User: The target is a bacterial type II secretion system protein E domain-containing protein.
Target sequence: MNALREDPDVILVGEMRDLETISMALTAAETGHLVFSTLHTISAAETIERIIDVFPPHQQNQVRMQLAGSILGVIAQILLPTLDEKGRVPAVEVMIANPAIRNLIREGKVHQIPSTIQTSKKDGMQSLDQSLKDLVMEDKISQEEAIKKAIDKKAFMENQYL
Starting binder: MRRRRLKVEVIDDDFNEEDDKTLIALFGGNEKREEYVIKGIIEYAKENELRSFGEFIEDVIEEINEAEDDD

Structure prediction before any mutation:
Amino acid sequence: MNALREDPDVILVGEMRDLETISMALTAAETGHLVFSTLHTISAAETIERIIDVFPPHQQNQVRMQLAGSILGVIAQILLPTLDEKGRVPAVEVMIANPAIRNLIREGKVHQIPSTIQTSKKDGMQSLDQSLKDLVMEDKISQEEAIKKAIDKKAFMENQYL
Amino acid sequence: MRRRRLKVEVIDDDFNEEDDKTLIALFGGNEKREEYVIKGIIEYAKENELRSFGEFIEDVIEEINEAEDDD
Repeated sequence: MNALREDPDVILVGEMRDLETISMALTAAETGHLVFSTLHTISAAETIERIIDVFPPHQQNQVRMQLAGSILGVIAQILLPTLDEKGRVPAVEVMIANPAIRNLIREGKVHQIPSTIQTSKKDGMQSLDQSLKDLVMEDKISQEEAIKKAIDKKAFMENQYL
Repeated sequence: MRRRRLKVEVIDDDFNEEDDKTLIALFGGNEKREEYVIKGIIEYAKENELRSFGEFIEDVIEEINEAEDDD
């Protein structure tokens, strides 16, 4: 396959739309390339699930193993208006593929990724709701705007920001 | 490989610029340069819009190339 024209170190794939593109990205990662891409998903867990779901069921366990070995992380960003309405600031979910995350992917337990992110700040991970809480505490966005975007609105509205 | 500078190739340059939500999946090998790139992307995403992430990634790689000389 001659998809890599000049033997690059970094490959940017605009969007992972189909099985062929995802398969190429995974193969490039296994051969030592750093690969970046985008998807139309709302979270790290959904991103992992979407990648696997593109493949036929009989290949999915192999894809879980391959993805777990190759993935480095997922960043999801949303933009919120600033209090002065002169601009926007981002809130981000950050998943870093540490051994726990990689194991969850191998085992098909992607539903446990959100709790792992929440308990792994020391590894550089950050949940979206924590990012929103930090922005409110820093007076960068309103609590009303943060609640609109929060994943767990009840916890957010209880005014308990840990 | 034989060159010191990181080279970037774009396959499918249709980046998602229409939503105020951007998701970047990172895949990679096992080099220290990847740590710098990932850290740079995370720090950038916390403070800046990722509307043109392809251009941002290229800028981060160029910064690494300019800083990386002898290590």

Advisor: All structures and binding outcomes here are computed, not measured.

User: Would R5H/G29H likely compromise the binder's hold on the target?

Advisor: Unlikely; the predicted hold stays about the same, so the starting binder remains the parent. Binder position 5 grazes target D9 either way. In a binder loop, H29 adds a hydrogen bond to the target's A29 backbone and packing against E30, but without an overall gain.

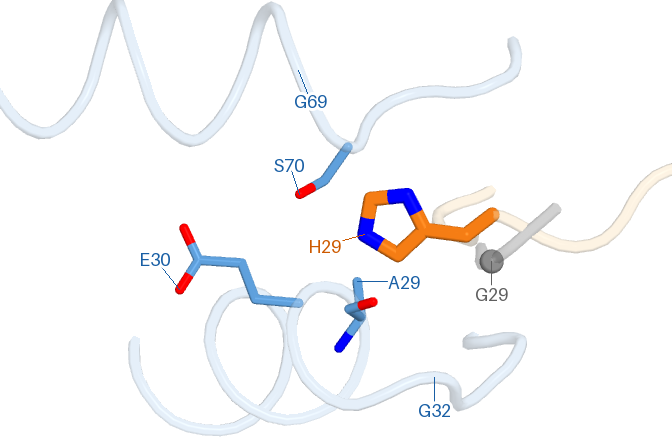
G29H, with the old residue gray, the new one orange, and target residues including A29, E30 and S70 blue. Only one of the repeated predictions is pictured each time, with dashes for its possible hydrogen bonds; the text counts only contacts that most of the models share.

User: I'm thinking about R5A/D14Q. Worth it?

Advisor: Not for binding; no change is expected, and the parent stays. Binder D14 sits near the like-charged target E15, whereas neutral Q14 hydrogen bonds to target R17. Binder A5 still only brushes target D9. The contacts don't explain why removing the repulsion brings no benefit.

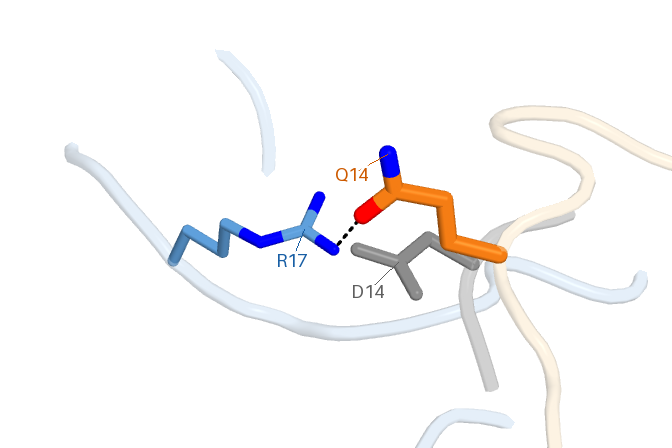
D14Q beside target R17.

User: Could you say whether N16A/E47D is favourable for binding?

Advisor: It is predicted to be neutral, so it isn't carried forward. Binder loop position 16 has no lasting target contact as either residue, and shortening the acid at helix position 47 leaves the same glancing touch on target P90.

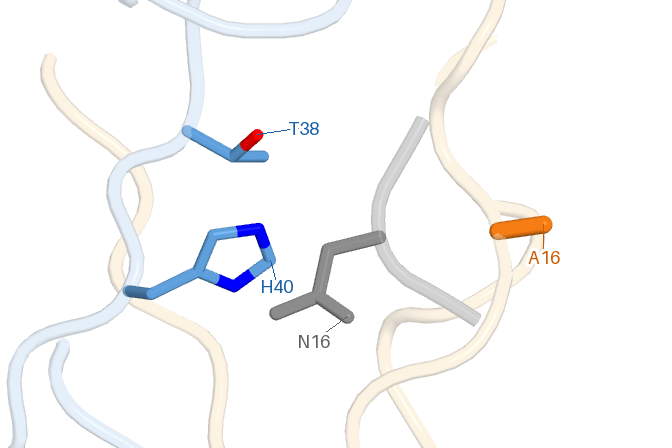
N16A with target T38 and H40.

User: Is binding enhanced by K7R/L23I?

Advisor: No, predicted binding is essentially unaltered, and the parent stands. Binder R7 loses the backbone hydrogen bonds to target D9 and V10. In the binder's second strand, I23 keeps target T41 and A76 while exchanging S43 and V74 for I42, so this surface seems to accept either hydrophobic shape.

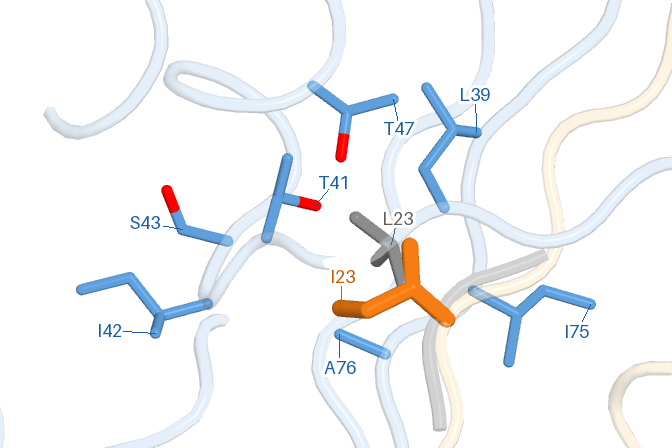
L23I among target T41, I42, S43 and A76.

User: Would K7D/A25R weaken the hold?

Advisor: Yes, a weaker hold is predicted, and the candidate is dropped. Binder D7 keeps its backbone bonds, but position 25 switches its backbone pairing from target S37 to G73, and the arginine leans on target F36. Nearby binder D20, K21 and L23 lose contacts. The bulkier residue may unsettle the second strand, though neither mutation is tested alone.

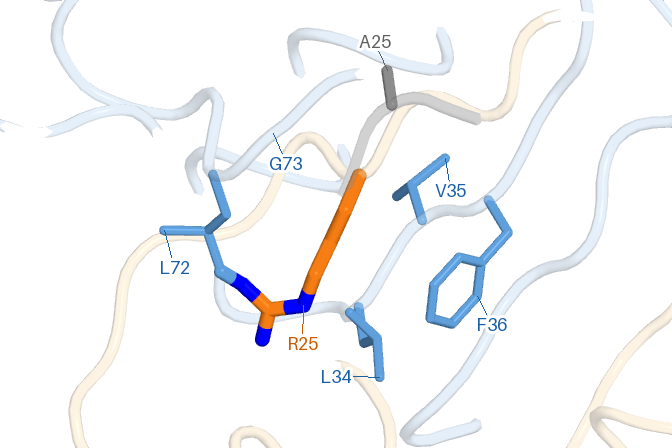
A25R near target F36, L72 and G73, with the old binder laid onto the new pose.

User: Is I24Q/G28K worth making?

Advisor: Probably not; binding is predicted to fall, so the parent stays. There, binder I24 and G28 form backbone hydrogen bonds with target I75 and S70, respectively. The candidate cannot be placed reliably on the target, so there are no new contacts to explain the loss.

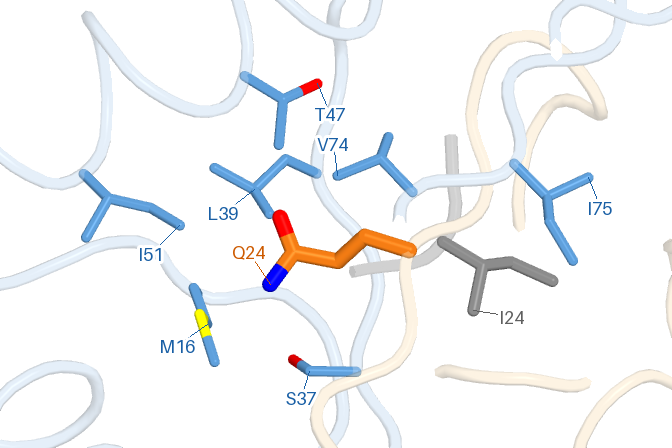
I24Q with target M16, S37, L39, V74 and I75.

User: Is D14S/I24G a favourable change?

Advisor: It is neither favourable nor harmful in the predictions, and isn't kept. Binder S14 replaces the repulsion from target E15 with a hydrogen bond to R17. Binder G24 pairs its backbone with target L39 instead of I75, while binder T22 gains packing on target T41 and I42, perhaps compensating for contacts lost nearby.

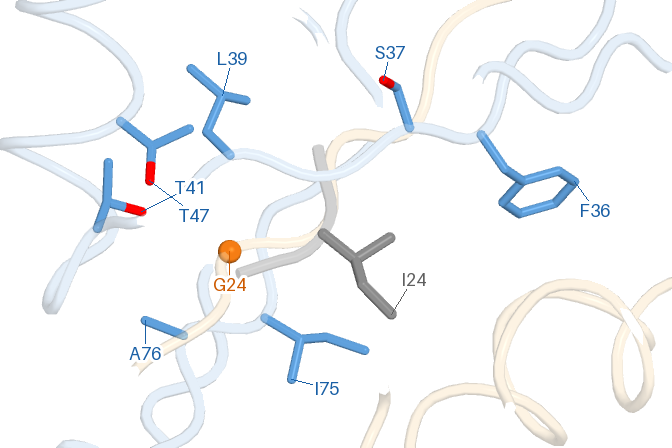
I24G near target S37, L39, T41 and I75.

User: Does I24Q/E34N enhance binding?

Advisor: No, predicted binding is diminished, and the parent remains. Binder Q24 keeps its backbone bond to target I75 and adds T38, while helix residue N34 touches target L34 as well as L72. Binder D20 loses its salt bridge to target K149, but so it does in neutral candidates. Both candidates containing I24Q fare worse, which casts suspicion on glutamine without isolating it.

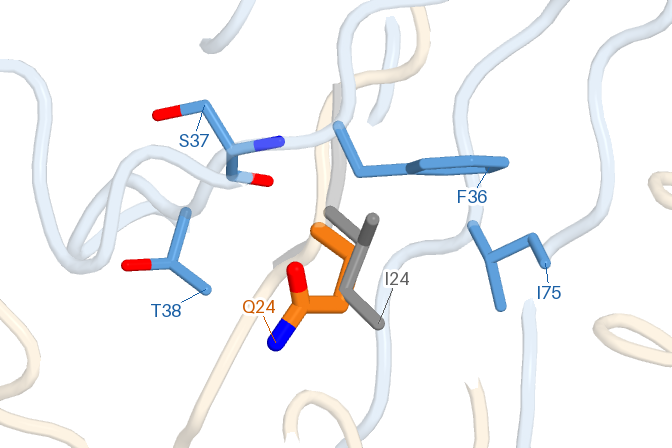
I24Q beside target F36, S37, T38 and I75.

User: Is E9L/D12Y likely to loosen the binder's grip?

Advisor: Unlikely; the modelled grip is much the same, leaving the parent in place. Binder L9 retains packing on target P8 and backbone pairing with V10 and L12, neither of which needs a charge. Binder Y12 gives up the backbone bond to target G14 at no evident net cost.

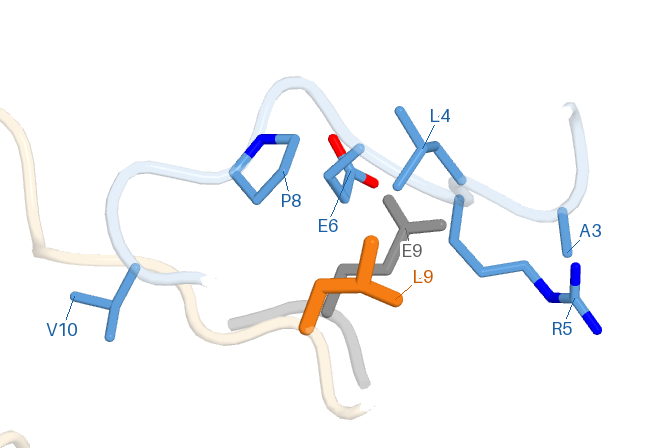
E9L near target E6, P8 and V10.

User: What about E9Y/D19T? Worth it?

Advisor: Probably not; weaker binding is expected, so it is set aside. Binder Y9 preserves the strand contacts, and loop residue T19 only skims target L79. However, the pose shifts, separating binder K21 from target I78 and binder V37 from target L34. Either mutation could be responsible.

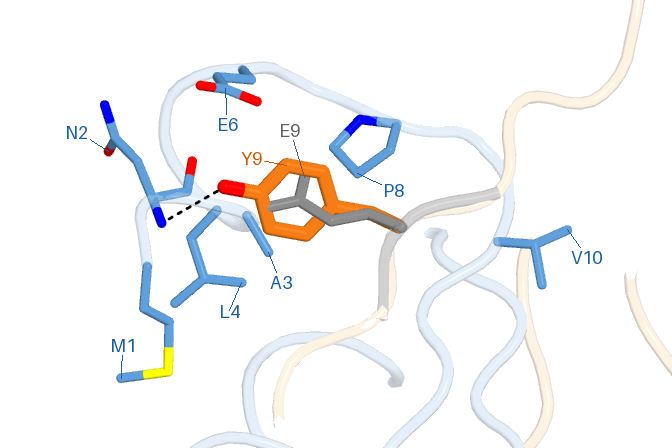
E9Y near target L4, E6, P8 and V10.

User: Would you call F27Y/F53W favourable?

Advisor: Yes, the predicted gain is large, and this becomes the parent. The pose shifts. Binder loop residue F27 lies among target M16, L26, V35, I51, L67 and I71; Y27 instead rests on target G32, H33, L34 and L72, its backbone bond moving from V35 to S70. In the binder's second helix, position 53 leaves target F36, S37 and T38 for I75 and Q77, and binder F15 settles on target L12, S37 and T38. Tyrosine's hydroxyl may disfavour the oily pocket and the larger tryptophan may encourage repacking, but the credit can't be divided.

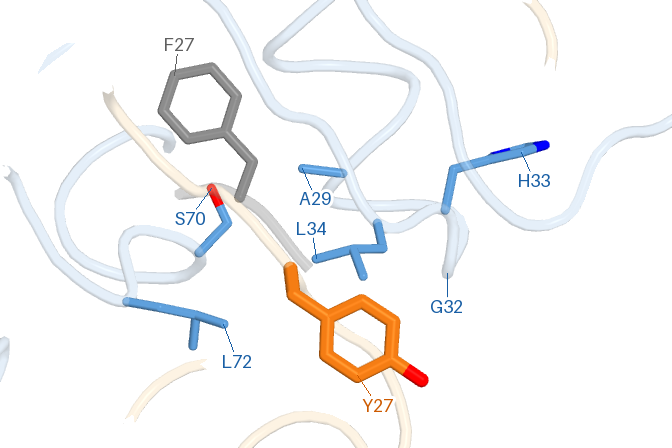
F27Y with target G32, H33, L34, S70 and L72, the old binder overlaid on the new pose.

User: Does F56L/I57Y improve binding over this parent?

Advisor: No, computed binding declines, and the pair is discarded. In the binder's second helix, the smaller L56 loses phenylalanine's contact with target I75, and Y57 keeps target L12 but loses F36. Binder I61 also leaves target V10. Thinner hydrophobic packing is a plausible cause.

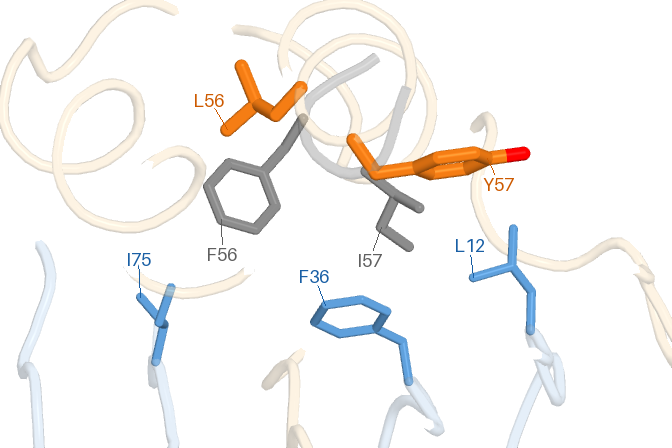
F56L/I57Y with target L12, F36 and I75.

User: Would E18I/I38V compromise the hold?

Advisor: Unlikely; the hold is predicted to tighten, making this the new parent. In the binder's first helix, I38 touches target I96, whereas the smaller V38 meets the hydrophobic patch of target L34, F36 and L72. Binder loop position 18 loses a hydrogen bond to target R88, while binder K21 gains backbone pairing with target Q77. Valine may seat the helix better, though the loop mutation could also contribute.

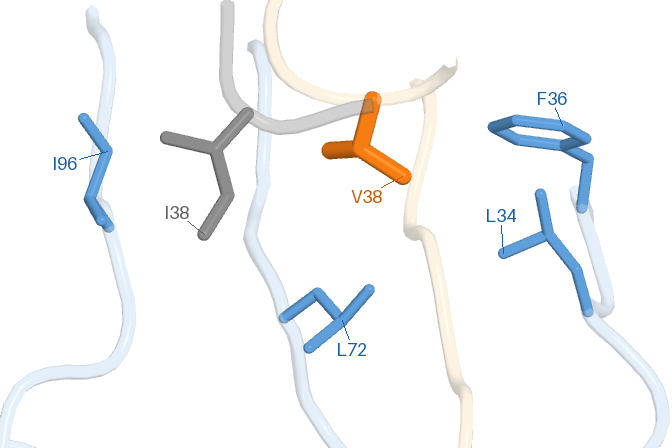
I38V among target L34, F36, L72 and I96.

User: I'm considering R33E/I42L. Is it worthwhile?

Advisor: Probably not; a drop in binding is predicted, so the parent stays. Binder E33 loses a faint contact with target D9, whose charge it now shares. Further along that helix, L42 keeps target I96 but trades I75 and V94 for G124, suggesting that isoleucine's branching fits this patch better.

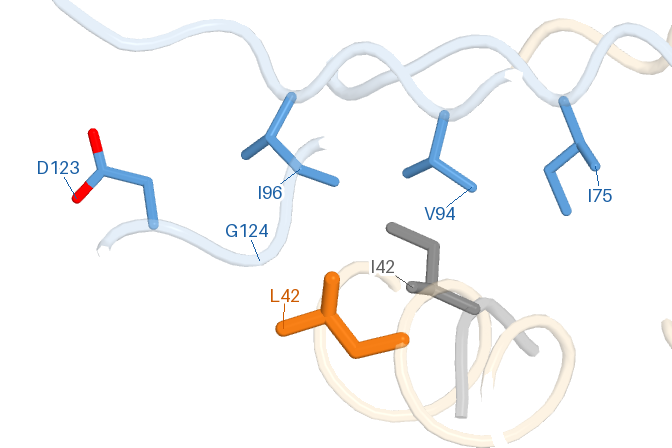
I42L near target I75, V94, I96 and G124.

User: Does I18D/G28I count as favourable?

Advisor: No, it is predicted to be unfavourable and isn't adopted. Binder position 18 remains peripheral. Binder I28 presses against target A29, E30 and S70 but loses glycine's backbone bond to A29. This loop may need glycine's flexibility, although the added charge at 18 could matter too.

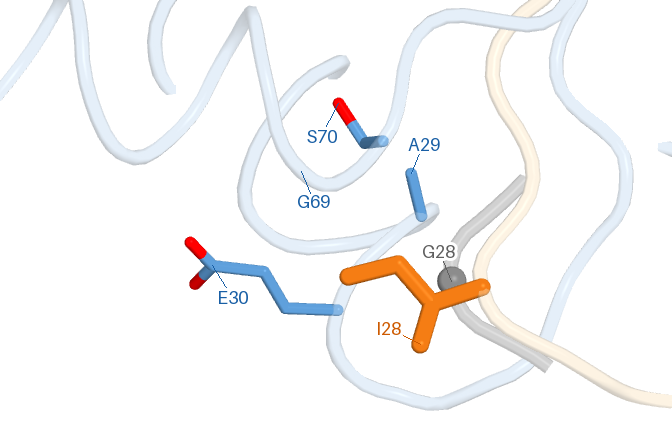
G28I beside target A29, E30, G69 and S70.

User: Is binding strengthened by V8A/T22L?

Advisor: No, predicted binding is greatly diminished, and the parent is retained. Binder T22 hydrogen bonds to both the side chain and backbone of target T41. Leucine has no hydroxyl and loses both bonds, despite added packing on target L39 and V74. In the binder's first strand, A8 touches target V10 instead of L12. Both losses may count.

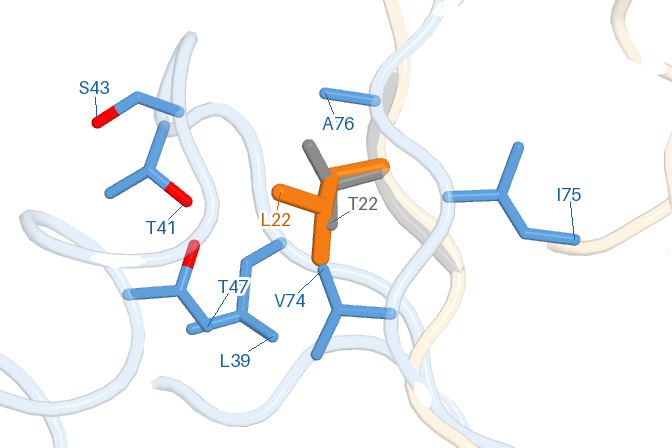
T22L among target L39, T41, T47, V74 and A76.

User: Might K7R/N48R undermine the hold?

Advisor: Unlikely; it is expected to stay the same, so the parent does too. Binder R7 preserves the backbone bonds to target D9 and V10. In a binder loop, R48 gains a salt bridge to target E138 but loses asparagine's hydrogen bond to the target's P90 backbone, possibly an even trade.

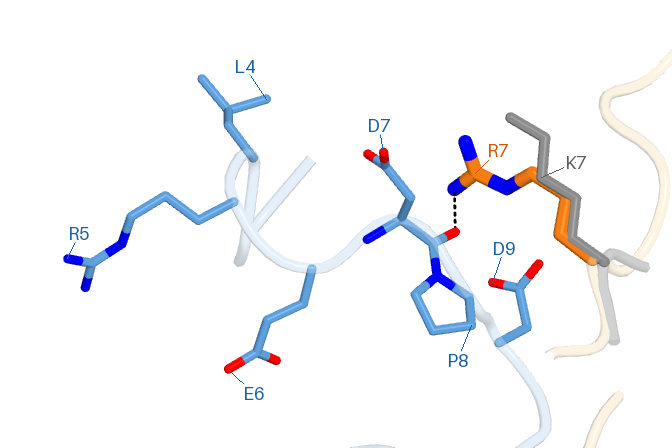
K7R near target E6, D7, P8 and D9.

User: Would F15Y/R33K be worth it?

Advisor: Probably not; modelled binding falls, and the candidate is rejected. Binder Y15 hydrogen bonds to the backbone of target V13, F36 and S37 but stops packing on G14, F36 and S37. Neighbouring binder D14 loses its bond to target T38, and binder K33 no longer reaches target D9. The new bonds may not repay the cost of burying a hydroxyl.

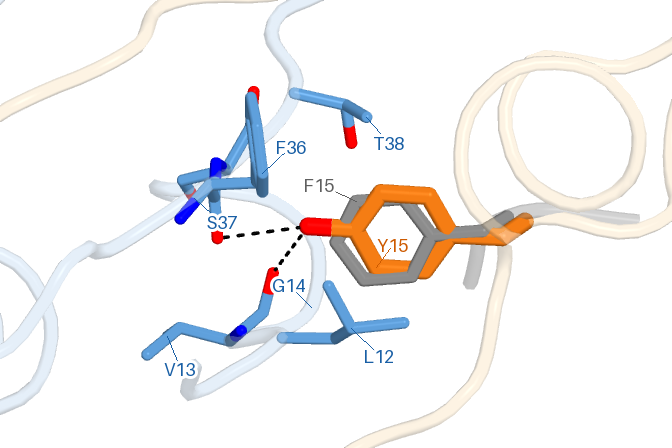
F15Y among target L12, V13, G14, F36, S37 and T38.

User: Which design comes out best overall?

Advisor: The one carrying E18I/F27Y/I38V/F53W, which is predicted to bind far better than the start and has a confidently modelled interface.
Its sequence: MRRRRLKVEVIDDDFNEIDDKTLIALYGGNEKREEYVVKGIIEYAKENELRSWGEFIEDVIEEINEAEDDD

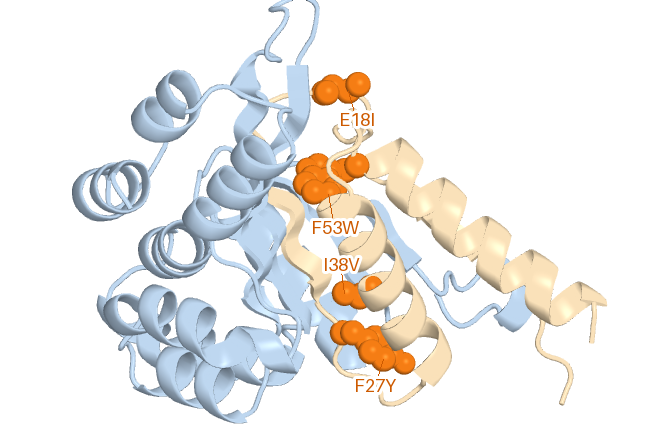
The final complex, with the target pale blue, the binder pale orange and side chains differing from the start as orange spheres.

User: What does this target want from a binder?

Advisor: The predictions favour two strands held by backbone pairing: binder positions 7 to 11 along target D9 to L12, and binder 21 to 26 between the target strands carrying S37 and I75. They appear to prefer a small hydroxyl side chain at binder 22 for target T41, glycine at 28, and phenylalanine at 15.

Hydrophobic packing completes the modelled interface. Binder Y27 and V38 cover target L34 and L72, binder I42, W53 and F56 lie by target I75, and binder V8 and I57 meet target L12. The gains come in pairs, Y27 with W53 and I18 with V38, so individual preferences remain inferences.

The predictions argue most strongly against V8A/T22L. They also caution against glutamine at binder 24, arginine at 25, bulk at 28, tyrosine at 15 or 57, and leucine at 42 or 56. Extra polar contacts around the edge bring no predicted gain in these candidates.